# Fitting a nanobody to an NTF2 family protein

How does a binder grip a surface that mixes oily and polar chemistry? Covering hydrophobic side chains is usually rewarding, while taking water away from a polar group has a cost unless a new hydrogen bond repays it. Our target, a bacterial nuclear transport factor 2 (NTF2) family protein, poses both problems, with aromatic rings lying near helical glutamines and an accessible stretch of strand backbone.

The target sequence: MDRREVWETYASAWKAEAVEDKRALFERALDPAAIYTDPLMQTRSWGELEGYMVQFHQQVPGGHFVTTWFHAHHDRSIARWDMRGADGGKLGEGISYGRYAPDGRLLEMTGFFETPGA

The starting nanobody (VHH): EVQLVESGGGLVQPGGSLTLSCAASGFTFEGFDTAWYRQAPGKKRELVAGVSQGGGTKYMDSVKGRFTISRDNAKNSVYLQMNSLRAEDTAVYYCAATGNTPGGYVYEYWGQGTLVTVSS

Co-folded model of the target and the binder:
Amino acid sequence: MDRREVWETYASAWKAEAVEDKRALFERALDPAAIYTDPLMQTRSWGELEGYMVQFHQQVPGGHFVTTWFHAHHDRSIARWDMRGADGGKLGEGISYGRYAPDGRLLEMTGFFETPGA
Amino acid sequence: EVQLVESGGGLVQPGGSLTLSCAASGFTFEGFDTAWYRQAPGKKRELVAGVSQGGGTKYMDSVKGRFTISRDNAKNSVYLQMNSLRAEDTAVYYCAATGNTPGGYVYEYWGQGTLVTVSS
Repeated sequence: MDRREVWETYASAWKAEAVEDKRALFERALDPAAIYTDPLMQTRSWGELEGYMVQFHQQVPGGHFVTTWFHAHHDRSIARWDMRGADGGKLGEGISYGRYAPDGRLLEMTGFFETPGA
Repeated sequence: EVQLVESGGGLVQPGGSLTLSCAASGFTFEGFDTAWYRQAPGKKRELVAGVSQGGGTKYMDSVKGRFTISRDNAKNSVYLQMNSLRAEDTAVYYCAATGNTPGGYVYEYWGQGTLVTVSS
């Protein structure tokens, strides 16, 4: 899979409702030791990331991310994205850095976004 | 399912005390700013007291020195200790939690409210 395909496979796990569907996407896109970081949370395992994604859907039912710009070179990428609700309405936005293992799976996903009122 | 549930409201005489409690389920309070609001009949809802996720507190002027907000992240709860109650404190009291989701969306959770009546 190319960088964009791996990134989109990972991003779709945020949208998937069932935990088993999220896990299947992790197996395709993520290194077993992948570390996720954003201004609110850092996860150091698939189990922690899965739990964070479940929490996200409790706050924003049907919440998901749509890539609006993507560029990659060597073993890294930058993605700009919108966060959208179930009806497709834009609720937020940000930028994420990705770093890839030699086998093409993501080792590191680091998101940046504003945290109003924090 | 996210819920905030207030308890501890009731009828109390002027000068009395009440403790309001707010228990959260379906999310972790630790990552949120929390507050108590109140709404008296015919009035706009107003902030009474807040406590940030970092522990900083704020109070409206008319309750400062009489009310104390606190949070217990281990119990996923926030409290309002109300002392030296006055008739003007009569209102429905609401617990609220404000936080950010991935993507920076600001989300507010609200309880259903608990009535406090201060009357002779």

Every structure and binding outcome here is predicted by computation, not measured. Each mutant is made from the best design so far and compared with it, and only substitutions from a superior mutant are carried forward. Numbering runs sequentially along each chain and follows no antibody scheme.

## The CDR3 loop and neighboring CDR1

The first mutant, G104R, replaces a glycine in the nanobody's third binding loop, CDR3, that grazes target F113, E114 and P116. It is far inferior by the score, and no reliable pose emerges. Arginine may be too large here, or the loop may need a backbone bend that glycine makes easily.

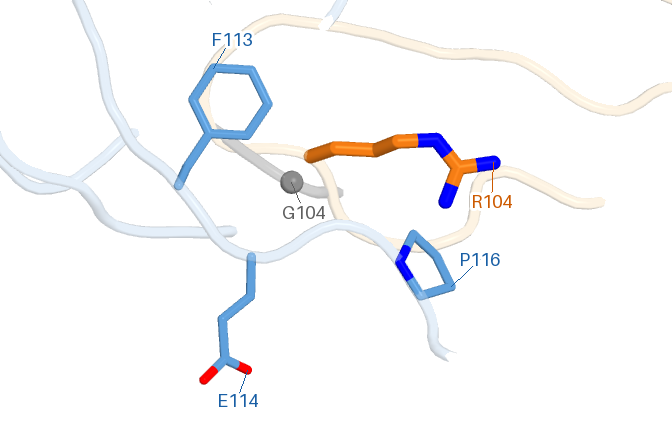
G104R beside target F113, E114 and P116, with the old residue in gray, the new one in orange and target residues in blue. Only one of the repeated predictions is pictured each time, with dashes for its possible hydrogen bonds; the text counts only contacts that most of the models share.

G31Y puts a tyrosine in CDR1, where the glycine has no consistent contact with the target. This mutant is inferior by the score. Its placement is uncertain, so the contacts offer no explanation.

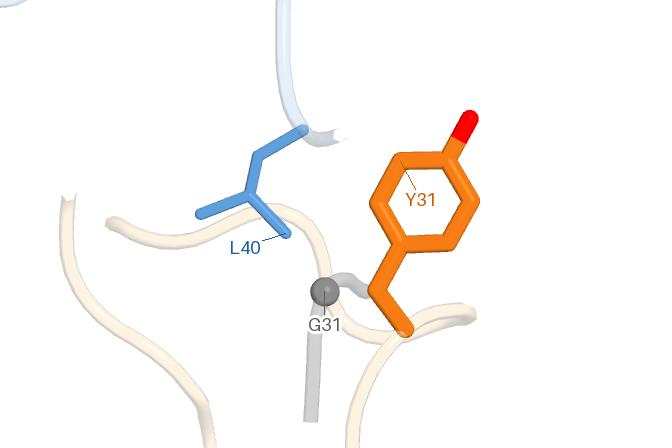
G31Y with target L40.

The next mutant pairs D33F with P102T. Binder D33 just brushes target G117, while binder P102 rests against the target's aromatic W14, Y52 and F56. By the score, the pair is inferior. There is no dependable pose, and either the added ring in CDR1 or the loss of proline's rigidity could be responsible.

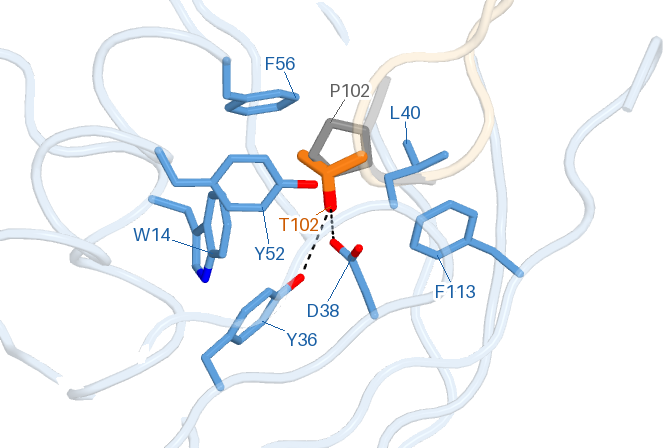
P102T among target residues including W14, Y52 and F56.

P102M changes the same proline alone, offering those three aromatic residues a flexible, oily methionine. The result is inferior by the score, with no well-defined complex. Hydrophobicity alone seems insufficient, perhaps because proline's compact ring also holds the loop in shape.

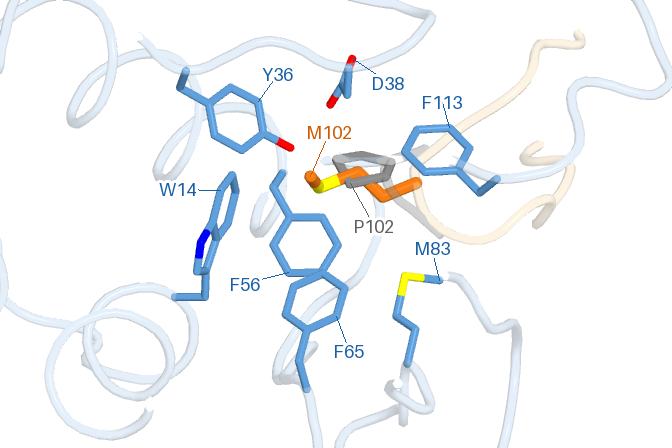
P102M with target residues including W14, F56, F65 and F113.

Y105F removes the hydroxyl from a CDR3 tyrosine that lies against target M83 and L91. It is inferior by the score. The ring survives, yet the nanobody cannot be placed with confidence. The hydroxyl appears to matter, although the starting contacts show no hydrogen bond that would explain why.

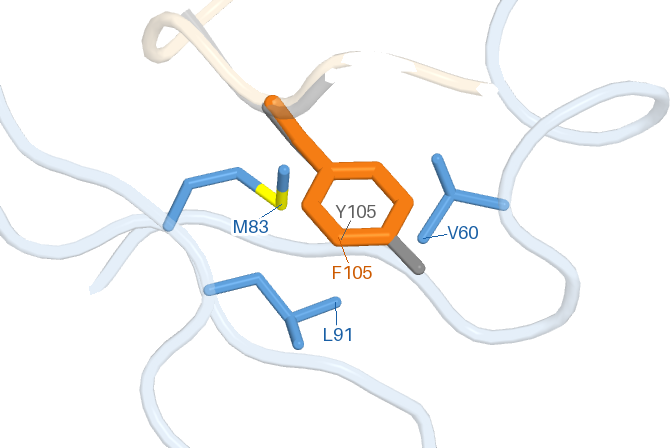
Y105F beside target V60, M83 and L91.

N100Y enlarges a CDR3 residue that touches target L40 and T115. The score is essentially unchanged, so asparagine stays. In a shifted pose, the tyrosine meets target L40 and P116 and hydrogen-bonds to the P116 backbone, while binder P102 gains target F65. These additions may merely offset the cost of rearranging the interface.

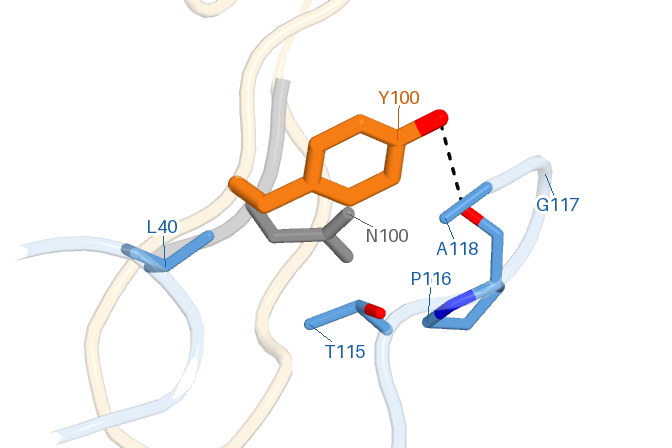
N100Y near target L40, T115 and P116.

Y107K swaps a CDR3 tyrosine that skims target Q59 for a flexible, positively charged lysine. The mutant is superior by the score and becomes the best design so far. Lysine also only skims Q59, but the pose shifts: binder T28 reaches target Q58, binder P102 adds target F65 and F113, and binder N100 leaves target T115. The benefit is probably indirect, with removal of the ring letting the loops settle differently.

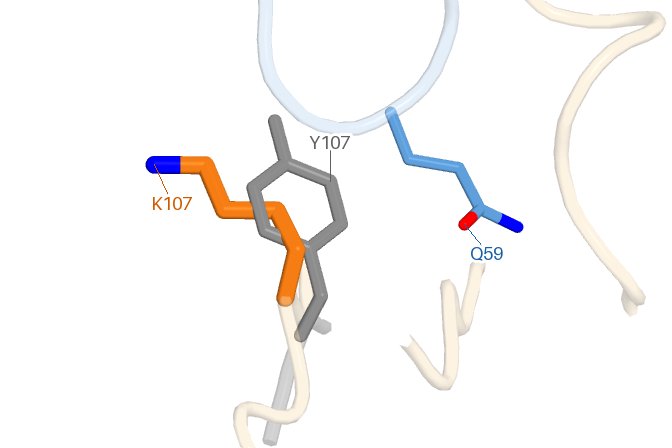
Y107K beside target Q59.

## The loop tip and the target's strands

With K107 in place, G103A adds a methyl group to a glycine whose backbone hydrogen-bonds to the backbone of target E93. The two designs are about level by the score, and glycine is retained. The alanine mutant adopts a different pose, touching target W14 and F65 and using its backbone to hydrogen-bond with target D38 and Y52. Similar scores can thus conceal quite different arrangements.

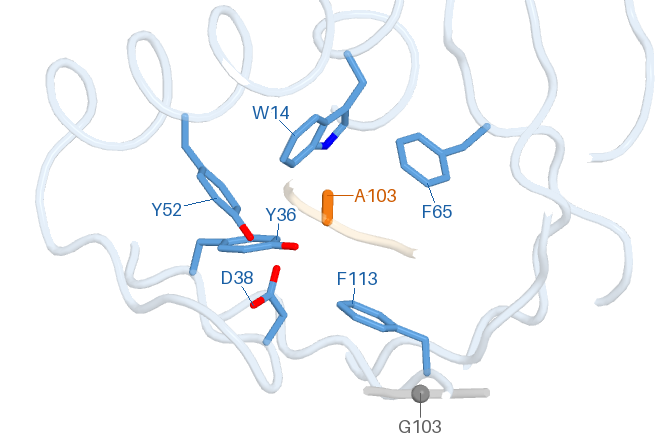
G103A with target W14, D38, Y52 and F65, the old binder overlaid on the new pose.

Y105V shortens the tyrosine that now covers target V60, M83 and L91. It is far inferior by the score and yields no trustworthy pose. Valine is hydrophobic but probably cannot span this patch. Taken with the phenylalanine mutant, this suggests that the whole tyrosine side chain is useful.

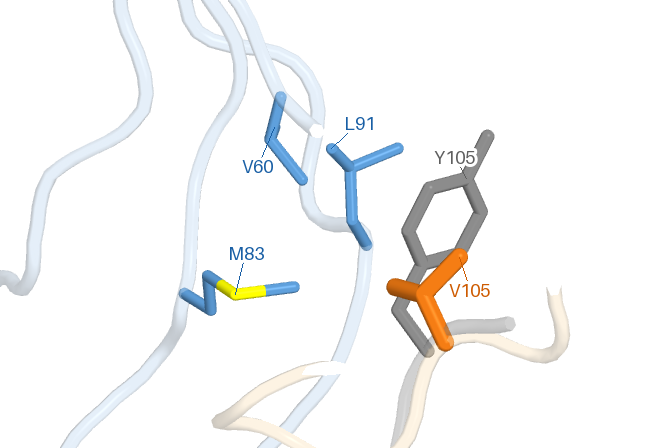
Y105V with target V60, M83 and L91.

P102Q and G103N together put two amides at the loop tip. The proline touches target W14, Y52, F56, F65 and F113, and the glycine supplies the bond to target E93. The score rates this mutant far inferior, and its position is unresolved. Polar groups may suit the aromatic pocket poorly, though the two effects cannot be separated.

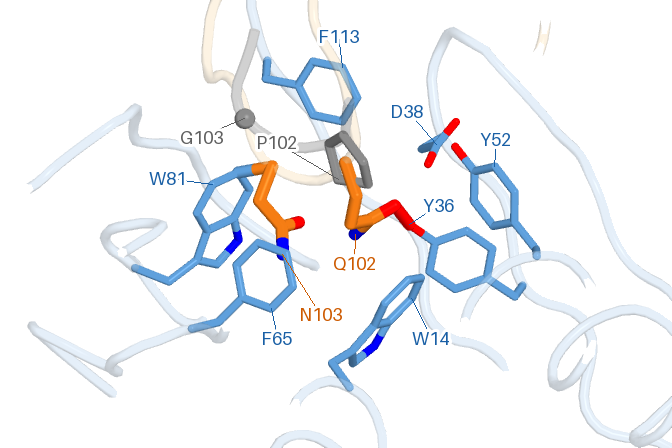
P102Q and G103N among target residues including W14, Y52, F65, W81 and F113.

G103I leaves the proline alone and replaces only the glycine bonded to target E93. It is far inferior by the score, with no convincing complex. Since even alanine comes with a different pose, a bulky branched side chain probably has no room beside the strand.

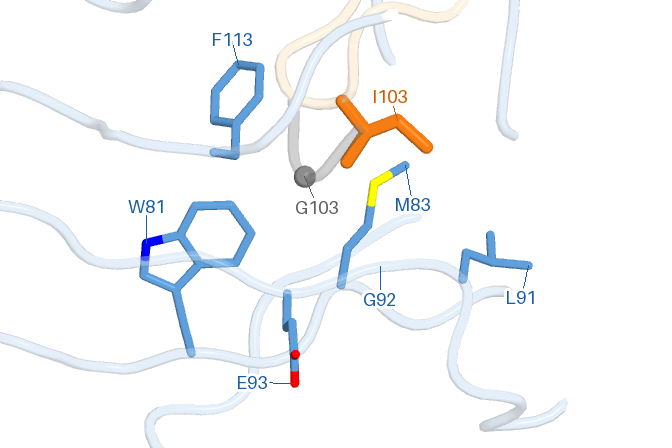
G103I near target W81, M83, L91 and E93.

## Around the glutamine-bearing helix

In CDR2, Q53E turns an amide into an acid of similar shape. The original glutamine leans on target Q55 and hydrogen-bonds to it. The mutant is inferior by the score. Glutamate keeps no stable contact, and binder T28, T101 and P102 lose target Q58, F56 and W14, respectively. A likely cause is that a carboxylate cannot donate a hydrogen bond and is costly to remove from water.

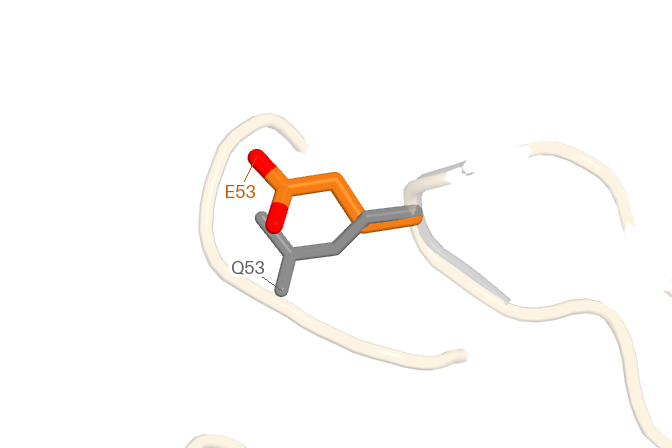
Q53E, with the old binder overlaid on the new pose and no target residue near enough to draw.

G31Y now enters the design carrying K107, where the glycine's backbone hydrogen-bonds to target Q59. Here it is superior by the score and is carried forward. Tyrosine preserves that bond and lies against target Q55 and Q58. The same substitution is inferior in the starting design, so the shift accompanying Y107K has plausibly brought the helix within its reach.

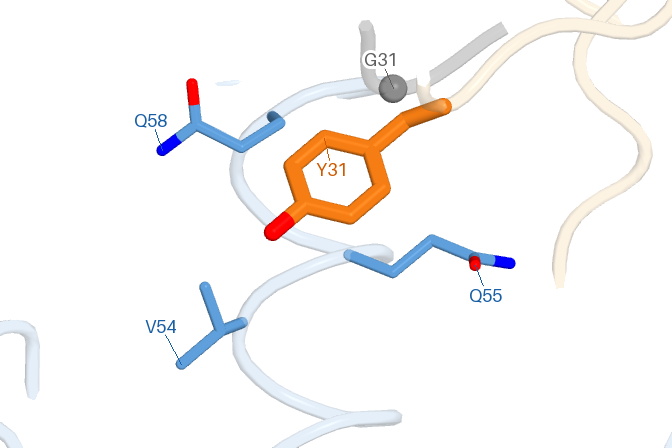
G31Y beside target V54, Q55 and Q58.

Y31R exchanges that tyrosine, with its contacts to target Q55, Q58 and Q59, for arginine. By the score it is far inferior. The pose moves, arginine hydrogen-bonds to the backbone of target L40 instead, and binder F32 loses target Q59. One new bond apparently cannot replace CDR1's hold on the helix.

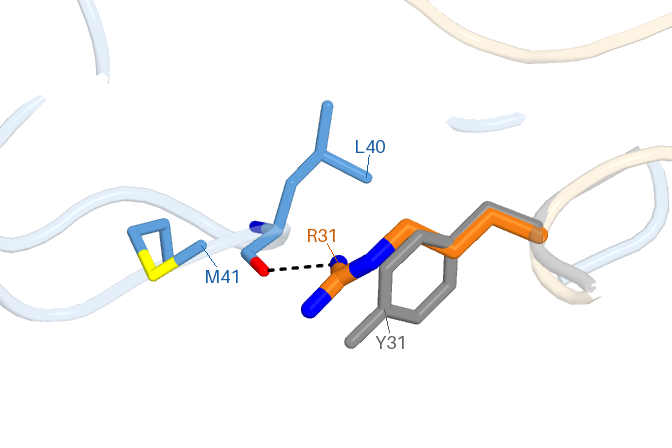
Y31R near target L40 and M41, the old binder overlaid on the new pose.

G99L and K107Q alter two CDR3 residues that each make only glancing contact with target Q59. The combination is far inferior by the score. Leucine presses against Q59 and the new glutamine hydrogen-bonds to its backbone, but the pose shifts. Crowding by leucine is one possible cause, and loss of lysine's charge is another.

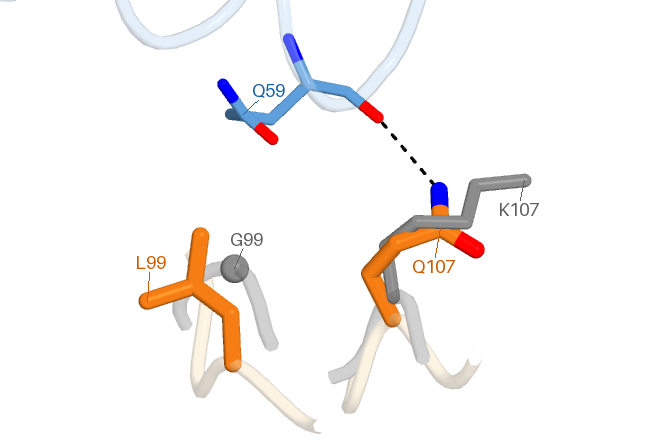
G99L and K107Q around target Q59.

The next mutant combines T101I and G103T. Binder T101 nestles against target F56, Q59 and V60, while G103 makes the backbone bond to target E93. It is far inferior by the score and has no reliable pose. Branching at position 103 may cause trouble, as inferred for G103I, but T101I could also contribute.

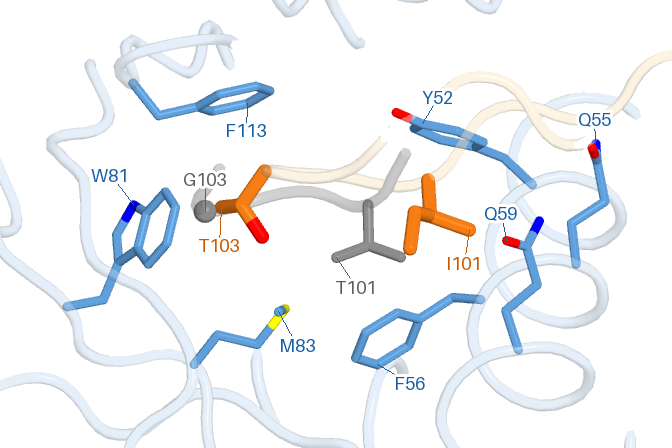
T101I and G103T with target residues including F56, Q59, W81 and M83.

Y31A and G99T shrink the tyrosine lying on target Q55 and Q58 and enlarge the glycine grazing target Q59. This pair is inferior by the score. In the shifted pose, threonine touches and hydrogen-bonds to Q59, while alanine keeps only the backbone bond to that residue. The lost cover over Q55 and Q58 may outweigh what threonine adds.

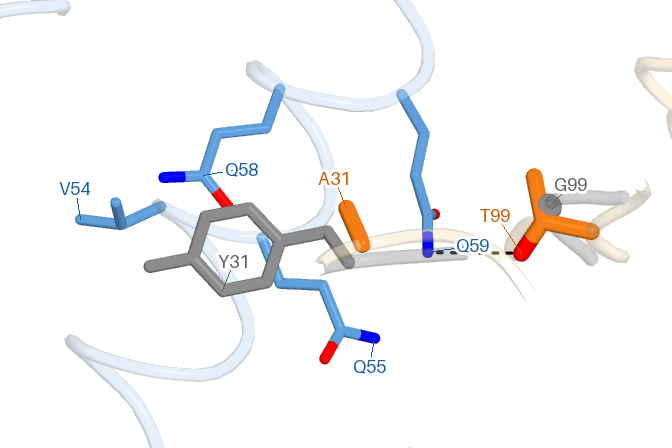
Y31A and G99T beside target V54, Q55, Q58 and Q59.

Y31L and G99A change the same two helix-facing residues, this time to leucine and alanine. The mutant is superior by the score, and both substitutions are kept. Leucine contacts target Q55, Q58 and Q59 with the backbone bond intact, and alanine rests on Q59. The pose shifts, taking binder P102 away from target Y52. Glutamine has a nonpolar stem beneath its amide, which may suit these aliphatic partners, although neither substitution can be credited alone.

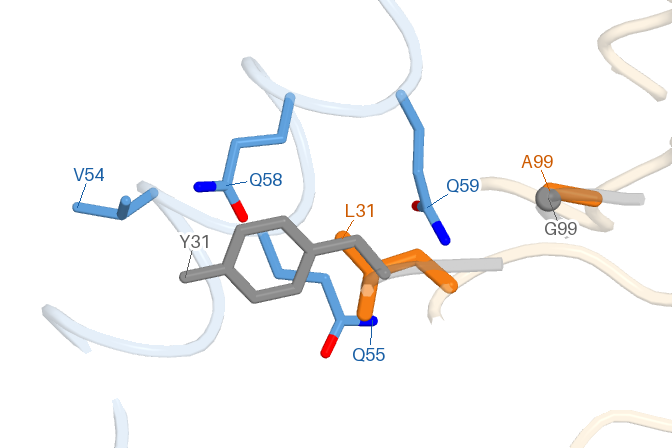
Y31L and G99A beside target V54, Q55, Q58 and Q59.

T101F puts an aromatic ring in place of the threonine tucked against target F56, Q59 and V60. It is far inferior by the score. Phenylalanine keeps Q59 and V60 but misses F56. Binder T28, T98 and N100 gain contacts with target Q59, G117 and T115, respectively, yet binder L31 loses target Q58 and its backbone bond to Q59, and binder F32 also leaves Q59. The ring seems to disturb how CDR1 sits on the helix.

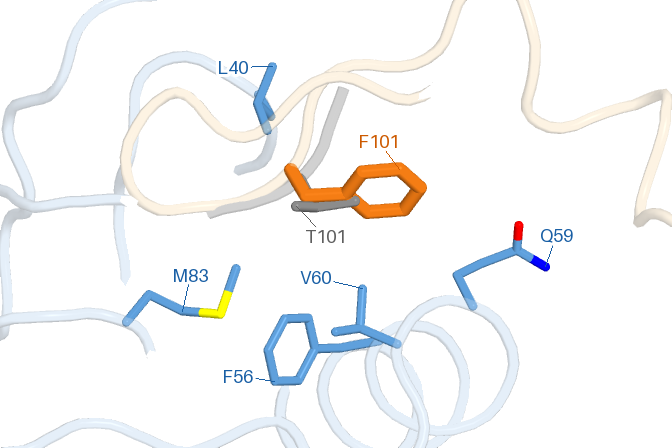
T101F among target L40, F56, Q59, V60 and M83.

## The whole interface

The best design overall carries G31L, G99A and Y107K relative to the start. It is far superior to the starting design by the score, and its interface is predicted with moderate confidence.

Its sequence: EVQLVESGGGLVQPGGSLTLSCAASGFTFELFDTAWYRQAPGKKRELVAGVSQGGGTKYMDSVKGRFTISRDNAKNSVYLQMNSLRAEDTAVYYCAATANTPGGYVKEYWGQGTLVTVSS

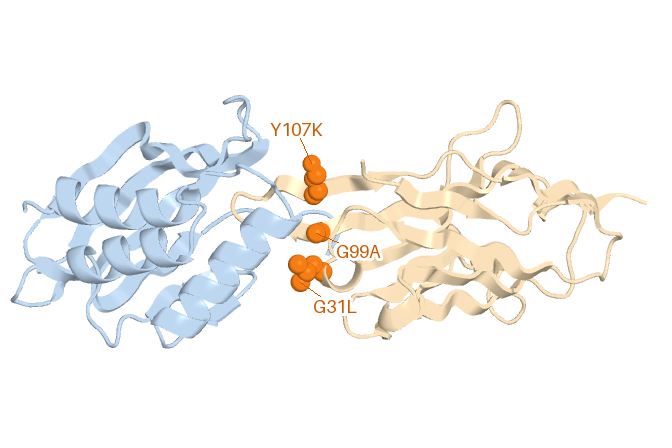
The final complex, with the target in pale blue, the binder in pale orange and side chains that differ from the start as orange spheres.

The predictions favor a compact CDR3 tip. Binder T101 fits against target F56, Q59 and V60, P102 meets the rings of target F56, F65 and F113, and G103 bonds to the backbone of target E93, with a second glycine preferred at 104. A full tyrosine at 105 covers target V60, M83 and L91, while binder N100 and V106 flank the tip on target L40 and P116.

Along the target's Q55, Q58 and Q59, the predictions favor uncharged partners: leucine at binder position 31 paired with a small alanine at 99, F32 alongside, and glutamine over glutamate at 53. Lysine is preferred to tyrosine at 107, apparently for its effect on the pose.

The changes to avoid, by these predictions, are added bulk at binder positions 101, 103 and 104, replacing P102, trimming Y105, and arginine at 31. An extra contact appears worthwhile only when the loop tip stays seated and CDR1 keeps its place on the helix.